A methionine sits in a loop at the binding site of RsfS, the bacterial ribosomal silencing factor. The rest of the site includes strands carrying aromatic and acidic side chains and a helical stretch with two adjacent tyrosines. The binder is a helical, 76-residue minibinder. All structures and binding outcomes here are computed predictions, not laboratory measurements.

Target sequence: MRSIIGSLLEKKAHDVIVLDIRRISAMTDFVIIAGGSSDRQISSIANNLIDSIKKRPFGVEGLSGSRWVVIDYGDVIIHIIHDDLRPYYNLEGLWPDAKELIVEN

Starting binder: SRERERRARILRRVKRKLRERLGVPEEILERVPDEAGASIHSLYGALKDAGILPDPEEVRAFWETAEEAAREEEAQ

Folding the sequences together gives this model.
């Protein structure tokens, strides 16, 4: 998880947050949500993350459009989403009881 | 892998529950394949884009359905 966060910050992802949902969800332990202002930035963030992590993800979705990319490592699911789409999907609000850690440069 | 197969089984279980409980049209459920690599998050996106989850209550119901499906698969 620390190397995931480091990769996101290295590429200047926007408003990175970590949701600890270990006591709430049976599907994963942590959700990381990060923003980007363009498809190019989102693609760069996503590809850098995948290249930086030794473990292969179980799934990667949305990379071709690079508006909302989901990277699934099992215990951690990462969302890299266009700043304009972030409030529409409201991923942060899906688990209101989650412990939230805001991560900034 | 076994984990990818488990995720596919969870996704199929969620789709069944959505058809039965919320009447979600099959054509929308089919936009997200059942195969390995597909995720519940893509299904959430497809439903939201189709206008099926307009209110917070429906969004909560979707995710509660997903959590129920995941717990049922772990119990198997």
């Amino acid at each position: 998880m620390r190397s995931i966060i480091g990769s996101l910050l290295e590429k200047k992802a926007h408003d990175v947050i970590v949701l600890d949902i270990r006591r709430i969800s049976a599907m994963t332990d942590f959700v990381i949500i990060a923003g980007g202002s363009s498809d190019r930035q989102i693609s760069s963030i996503a590809n850098n993350l995948i290249d930086s992590i030794k473990k292969r993800p179980f799934g990667v979705e949305g990379l071709s459009g690079s508006r909302w990319v989901v990277i699934d490592y099992g215990d951690v699911i990462i969302h890299i989403i266009h700043d304009d789409l972030r409030p529409y999907y409201n991923l942060e609000g899906l688990w209101p009881d989650a412990k939230e850690l805001i991560v900034e440069n | 892998s076994r984990e990818r197969e488990r995720r596919a089984r969870i996704l199929r279980r969620v789709k069944r529950k959505l058809r039965e409980r919320l009447g979600v049209p099959e054509e929308i459920l089919e936009r997200v394949p059942d195969e390995a690599g597909a995720s519940i998050h893509s299904l959430y996106g497809a439903l939201k884009d189709a206008g099926i989850l307009p209110d917070p209550e429906e969004v909560r119901a979707f995710w509660e359905t997903a959590e129920e499906a995941a717990r049922e698969e772990e119990a198997q």

Each trial mutates the parent, meaning the best binder so far, which at first is the starting design.

## Trial 1: G45R

What happens when G45, which only grazes target W68 and Y89 from helix 3, becomes arginine? The mutation is predicted to be harmless, but no improvement, and the parent stays. R45 rests against target W68 and hydrogen-bonds to its backbone. Binder W63 loses contact with target W95, which may offset the gain.

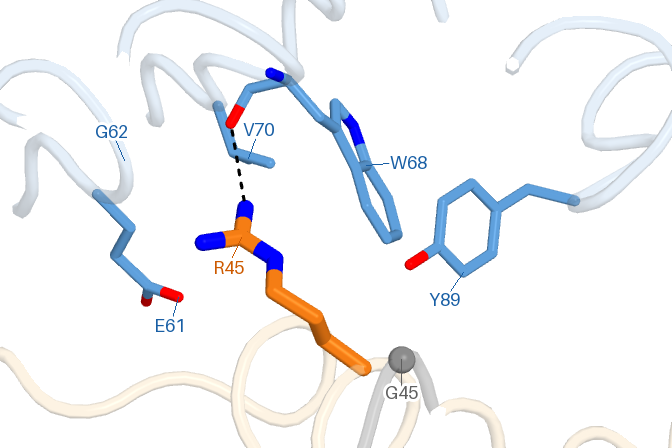
G45R near target E61, W68, V70 and Y89, with the old side chain gray, the new one orange and target residues blue. Here and below, any dashes link polar atoms that lie close in one sampled model; the discussion ignores those that don't recur across predictions.

## Trial 2: R4E

R4, in helix 1, lies against target F58 and hydrogen-bonds to its backbone. How does glutamate compare? The variant is expected to be a weaker binder. E4 finds no lasting partner, and the binder repositions, losing the hydrogen bonds from its S39 to target E61. Those losses probably outweigh the contacts gained elsewhere.

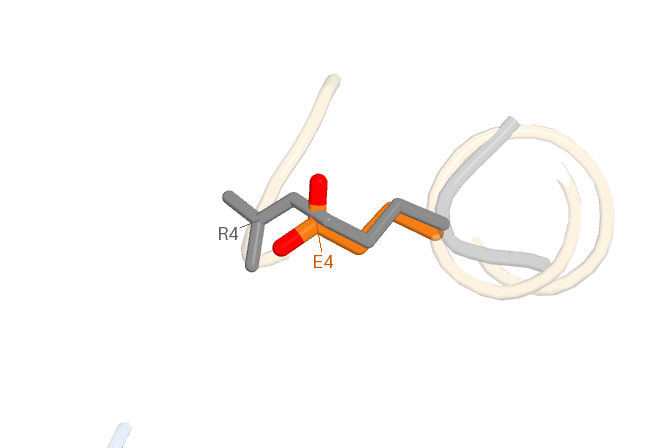
R4E, with the old binder laid onto the new pose.

## Trial 3: E67K

In helix 4, E67 touches target S25 and M27 and hydrogen-bonds to S25 and the A26 backbone. What does reversing its charge do? This is predicted to be very harmful, and no reliable binding arrangement emerges. Lysine cannot accept hydrogen bonds as a carboxylate does, a likely problem against this loop.

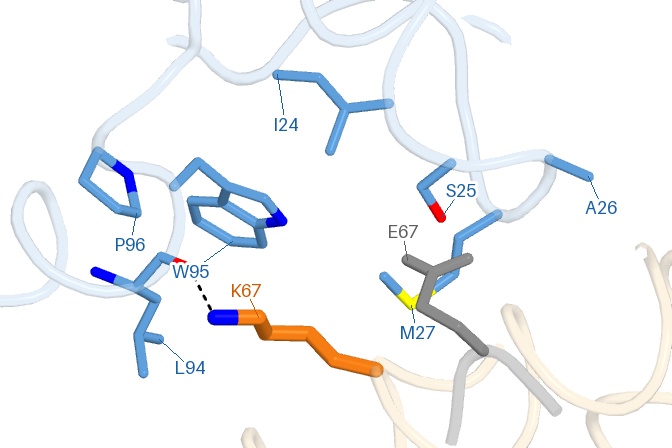
E67K beside target I24, S25, A26 and M27.

## Trial 4: A38L

Does a larger side chain matter at A38, a loop residue that brushes target E61? Predicted binding is about the same, so the parent stands. L38 has no consistent partner. The binder settles differently, apparently trading hydrogen bonds to target F58 and E61 for packing against target Y88 and Y89.

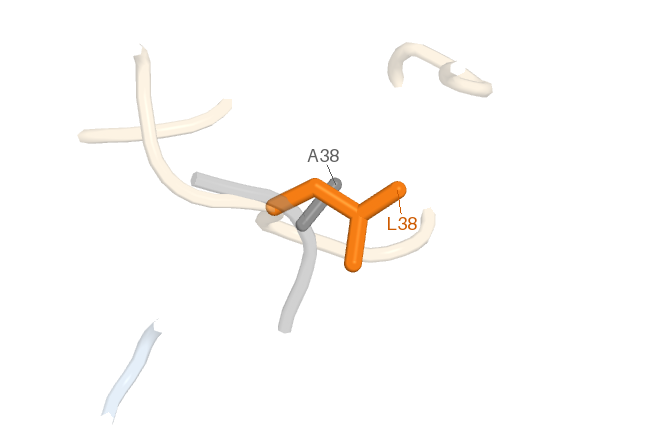
A38L, with the old binder overlaid on the new pose.

## Trial 5: A38R/S39K/G45I/D49M

A38 and G45 make only glancing contacts, while S39 hydrogen-bonds to target E61 and D49, in helix 3, to target Y89. What if all four change? The variant is predicted to bind worse, and its placement is uncertain. Losing the serine and aspartate side chains could explain this, but no mutation can be singled out.

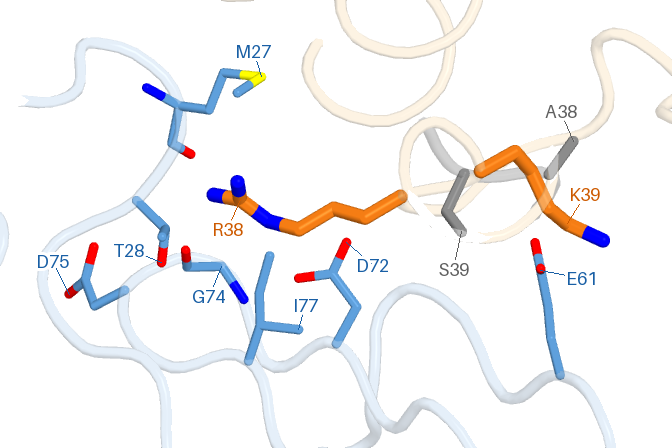
A38R/S39K laid onto the earlier pose, near target E61, D72 and D75.

## Trial 6: R7N/A38Q/D49N/E67Q

R7, in helix 1, forms a salt bridge with target D72 and a hydrogen bond to the target G74 backbone. How do neutral amides fare here, at A38 near target E61, at D49 against target Y89 and at E67 against target S25? Binding is predicted to be much weaker, with no dependable pose. Three interface charges vanish together, so the blame cannot be divided.

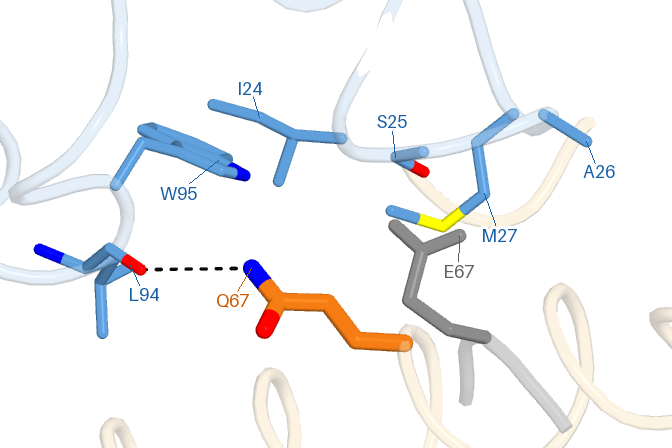
E67Q beside target S25, A26 and M27.

## Trial 7: Y44I

Y44, in helix 3, contacts target Y89, L91 and L94 and hydrogen-bonds to the Y89 backbone. What does isoleucine do in its place? The swap is predicted to be harmless, without displacing the parent. I44 makes no persistent contact, but the binder moves and its P56 meets target Y88 and Y89, which may compensate.

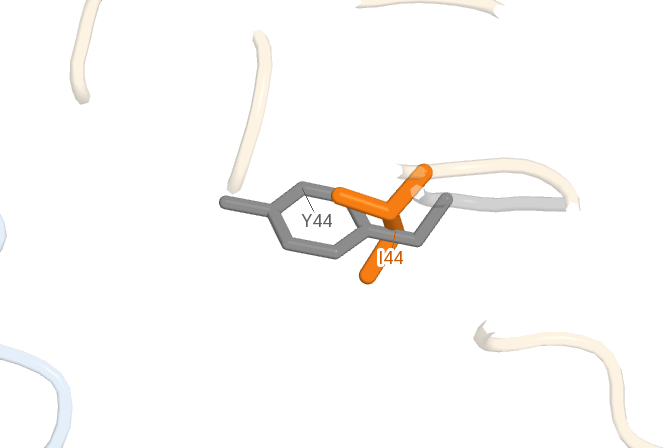
Y44I, with the old binder laid onto the new pose.

## Trial 8: D49N

D49 hydrogen-bonds to target Y89, so how does asparagine alone compare? This variant is predicted to bind more weakly, and cannot be placed reliably. A charged carboxylate generally accepts a tyrosine's hydrogen bond more strongly than an amide does, which may matter in this parent.

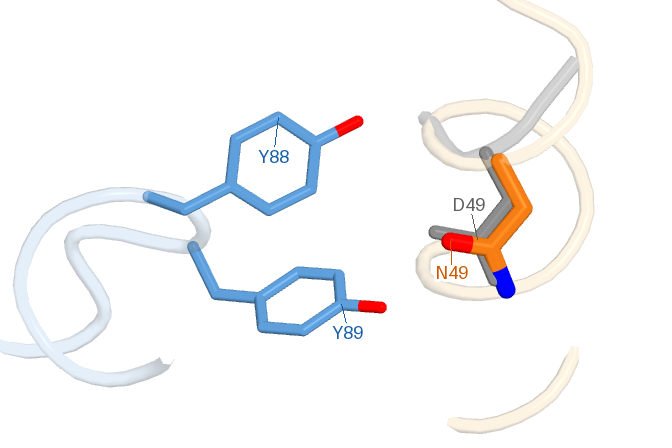
D49N laid onto the earlier pose, beside target Y88 and Y89.

## Trial 9: R7H

What follows when histidine replaces R7, the partner of target D72 and G74? The mutation is predicted to be harmful and leaves the pose in doubt. Histidine is shorter and mostly uncharged, so it probably cannot sustain the salt bridge.

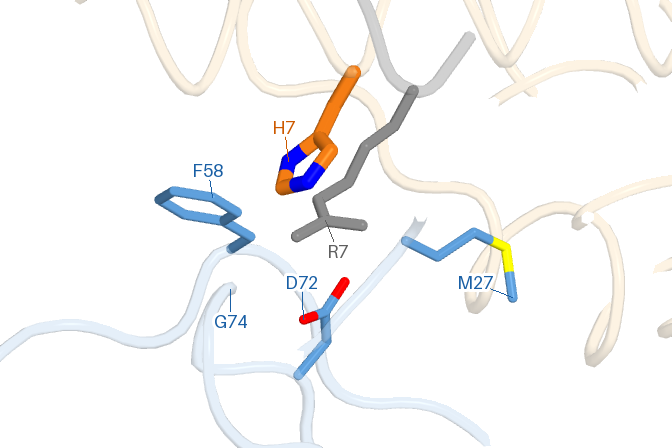
R7H near target F58, D72 and G74.

## Trial 10: R4W/G37A/Y44F/E74I

R4 contacts target F58, and Y44 the target's Y89, L91 and L94. Loop residue G37 skims target F58, G59 and E61, and E74 in helix 4 skims target A26. How does a more hydrophobic set fare? It is expected to bind about as well, and is not kept. In a shifted pose, W4 lies against target F58, A37 grazes it, F44 meets target W68 and V70, and I74 meets target A26. This packing may balance the lost hydrogen bonds to target E61.

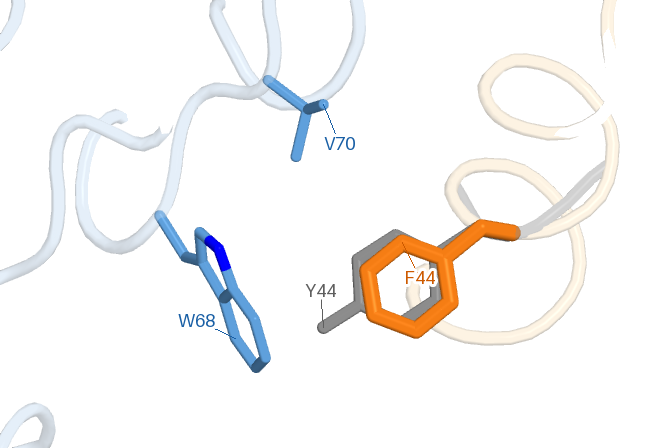
Y44F near target W68 and V70, with the old binder overlaid on the new pose.

## Trial 11: R4E/L11I/H41Y/Y44A

H41, in helix 3, sits against target V70, I77 and H79 and hydrogen-bonds to H79. What if it changes along with R4 at target F58, Y44 at target Y89 and L11, which has no regular partner? The combination is predicted to bind far more tightly and becomes the parent.

The binder repositions, with Y41 against target V70, D72 and I77, and E4 against target F58. Neither I11 nor A44 holds a contact. Binder I10 reaches target M27, and binder S39 moves its hydrogen bonding from target E61 to D72. No single mutation earns the credit, and since R4E alone was predicted to hurt, its effect seems to depend on context.

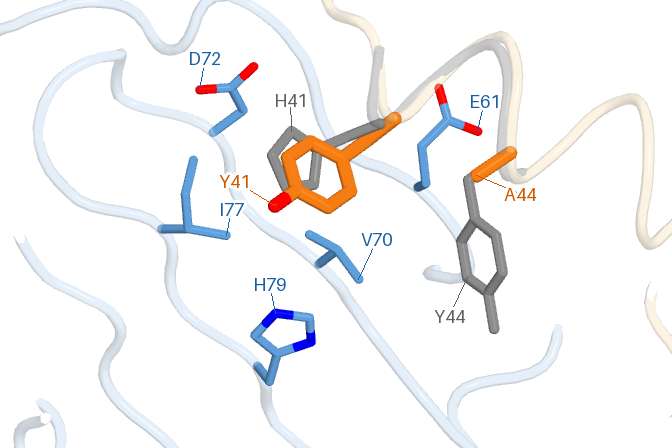
H41Y/Y44A near target V70, D72, I77 and H79, with the old binder laid onto the new pose.

## Trial 12: I40T

In the new parent, I40 of helix 3 leans against target M27. How does threonine compare? The variant is expected to be a much weaker binder. T40 still touches the methionine, but binder I10 no longer does, and binder P54 loses its backbone hydrogen bond to target Y89. A smaller, polar side chain probably supports this hydrophobic cluster poorly.

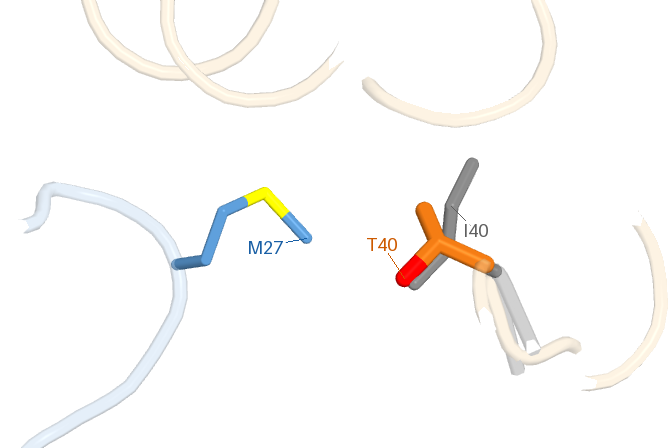
I40T beside target M27.

## Trial 13: R7E

R7 now rests against target G74. What does glutamate do here? It is predicted to be very harmful. E7 touches target F58 but lies close to target D72, where like charges probably repel. This fits the earlier histidine result, as both remove arginine from an acidic patch.

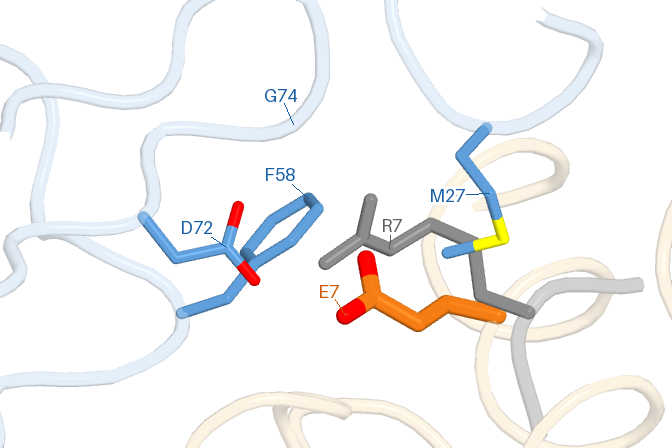
R7E near target F58, D72 and G74.

## Trial 14: S42R

S42, in helix 3, hydrogen-bonds to target E61. What changes with arginine? The variant is predicted to bind better and becomes the parent. R42 lies along target E61 and forms a salt bridge with it, likely adding both charge attraction and contact area.

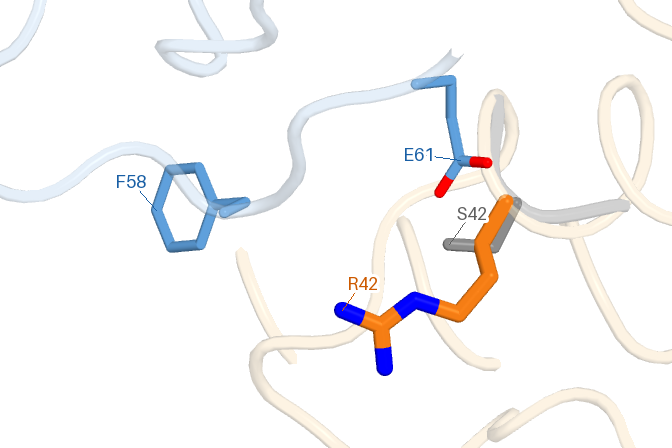
S42R beside target F58 and E61.

## Trial 15: V32A

Does it matter if V32, a loop residue with no regular target contact, shrinks to alanine? The mutation is predicted to be helpful and is carried forward. A32 has no partner either, though binder V59 now reaches target W68. The effect is presumably indirect, and the contacts do not explain how it arises.

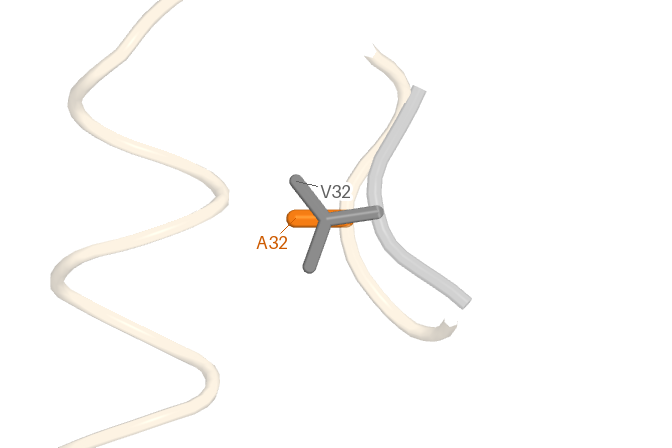
Close-up of V32A in the binder.

## Trial 16: E4D

E4 lies against target F58. What does shortening it by one carbon do? The variant is predicted to bind far worse and is dropped. D4 only grazes the ring, and binder S39 loses contact with it. Binder R7 turns to target F58, giving up target G74 and a salt bridge with target D75. The charge is unchanged, so reach is the likely issue.

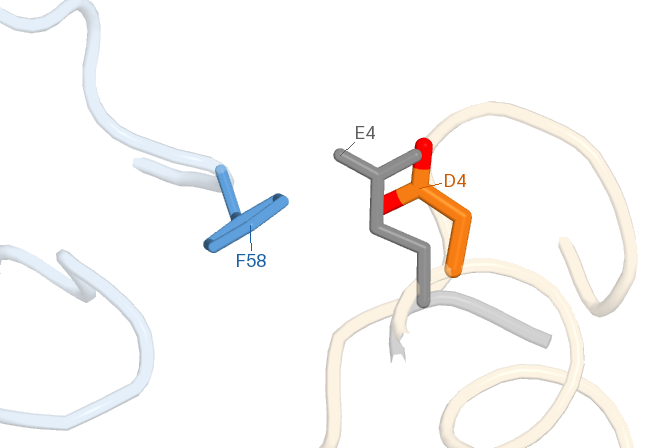
E4D beside target F58.

## The resulting design

The best design, from trial 15, carries R4E/L11I/V32A/H41Y/S42R/Y44A. It is predicted to bind far better than the start, through a confidently modelled interface.

Final binder: SREEERRARIIRRVKRKLRERLGVPEEILERAPDEAGASIYRLAGALKDAGILPDPEEVRAFWETAEEAAREEEAQ

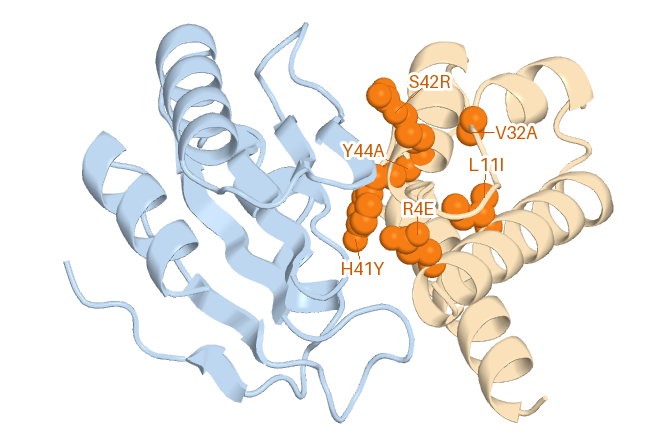
The final complex, with the target pale blue, the binder pale orange and side chains that differ from the start as orange spheres.

The predictions favor a hydrophobic enclosure for target M27, built from binder I10, I40, W63, A66 and A70, with binder E67 hydrogen-bonding to the same loop. They favor arginine at binder positions 7 and 42, facing the target's D72/D75 patch and E61. Position 4 seems to need enough length to reach target F58.

The best model also sets binder Y41 against target V70, D72 and I77, and binder P56 and V59 along the aromatic surface of target W68, Y88 and Y89, though these contributions were not isolated. A large side chain at position 44 appears dispensable.

The predictions argue against lysine at position 67, threonine at 40, histidine or glutamate at 7, aspartate at 4 and, at least in the starting design, removing the charge at 49.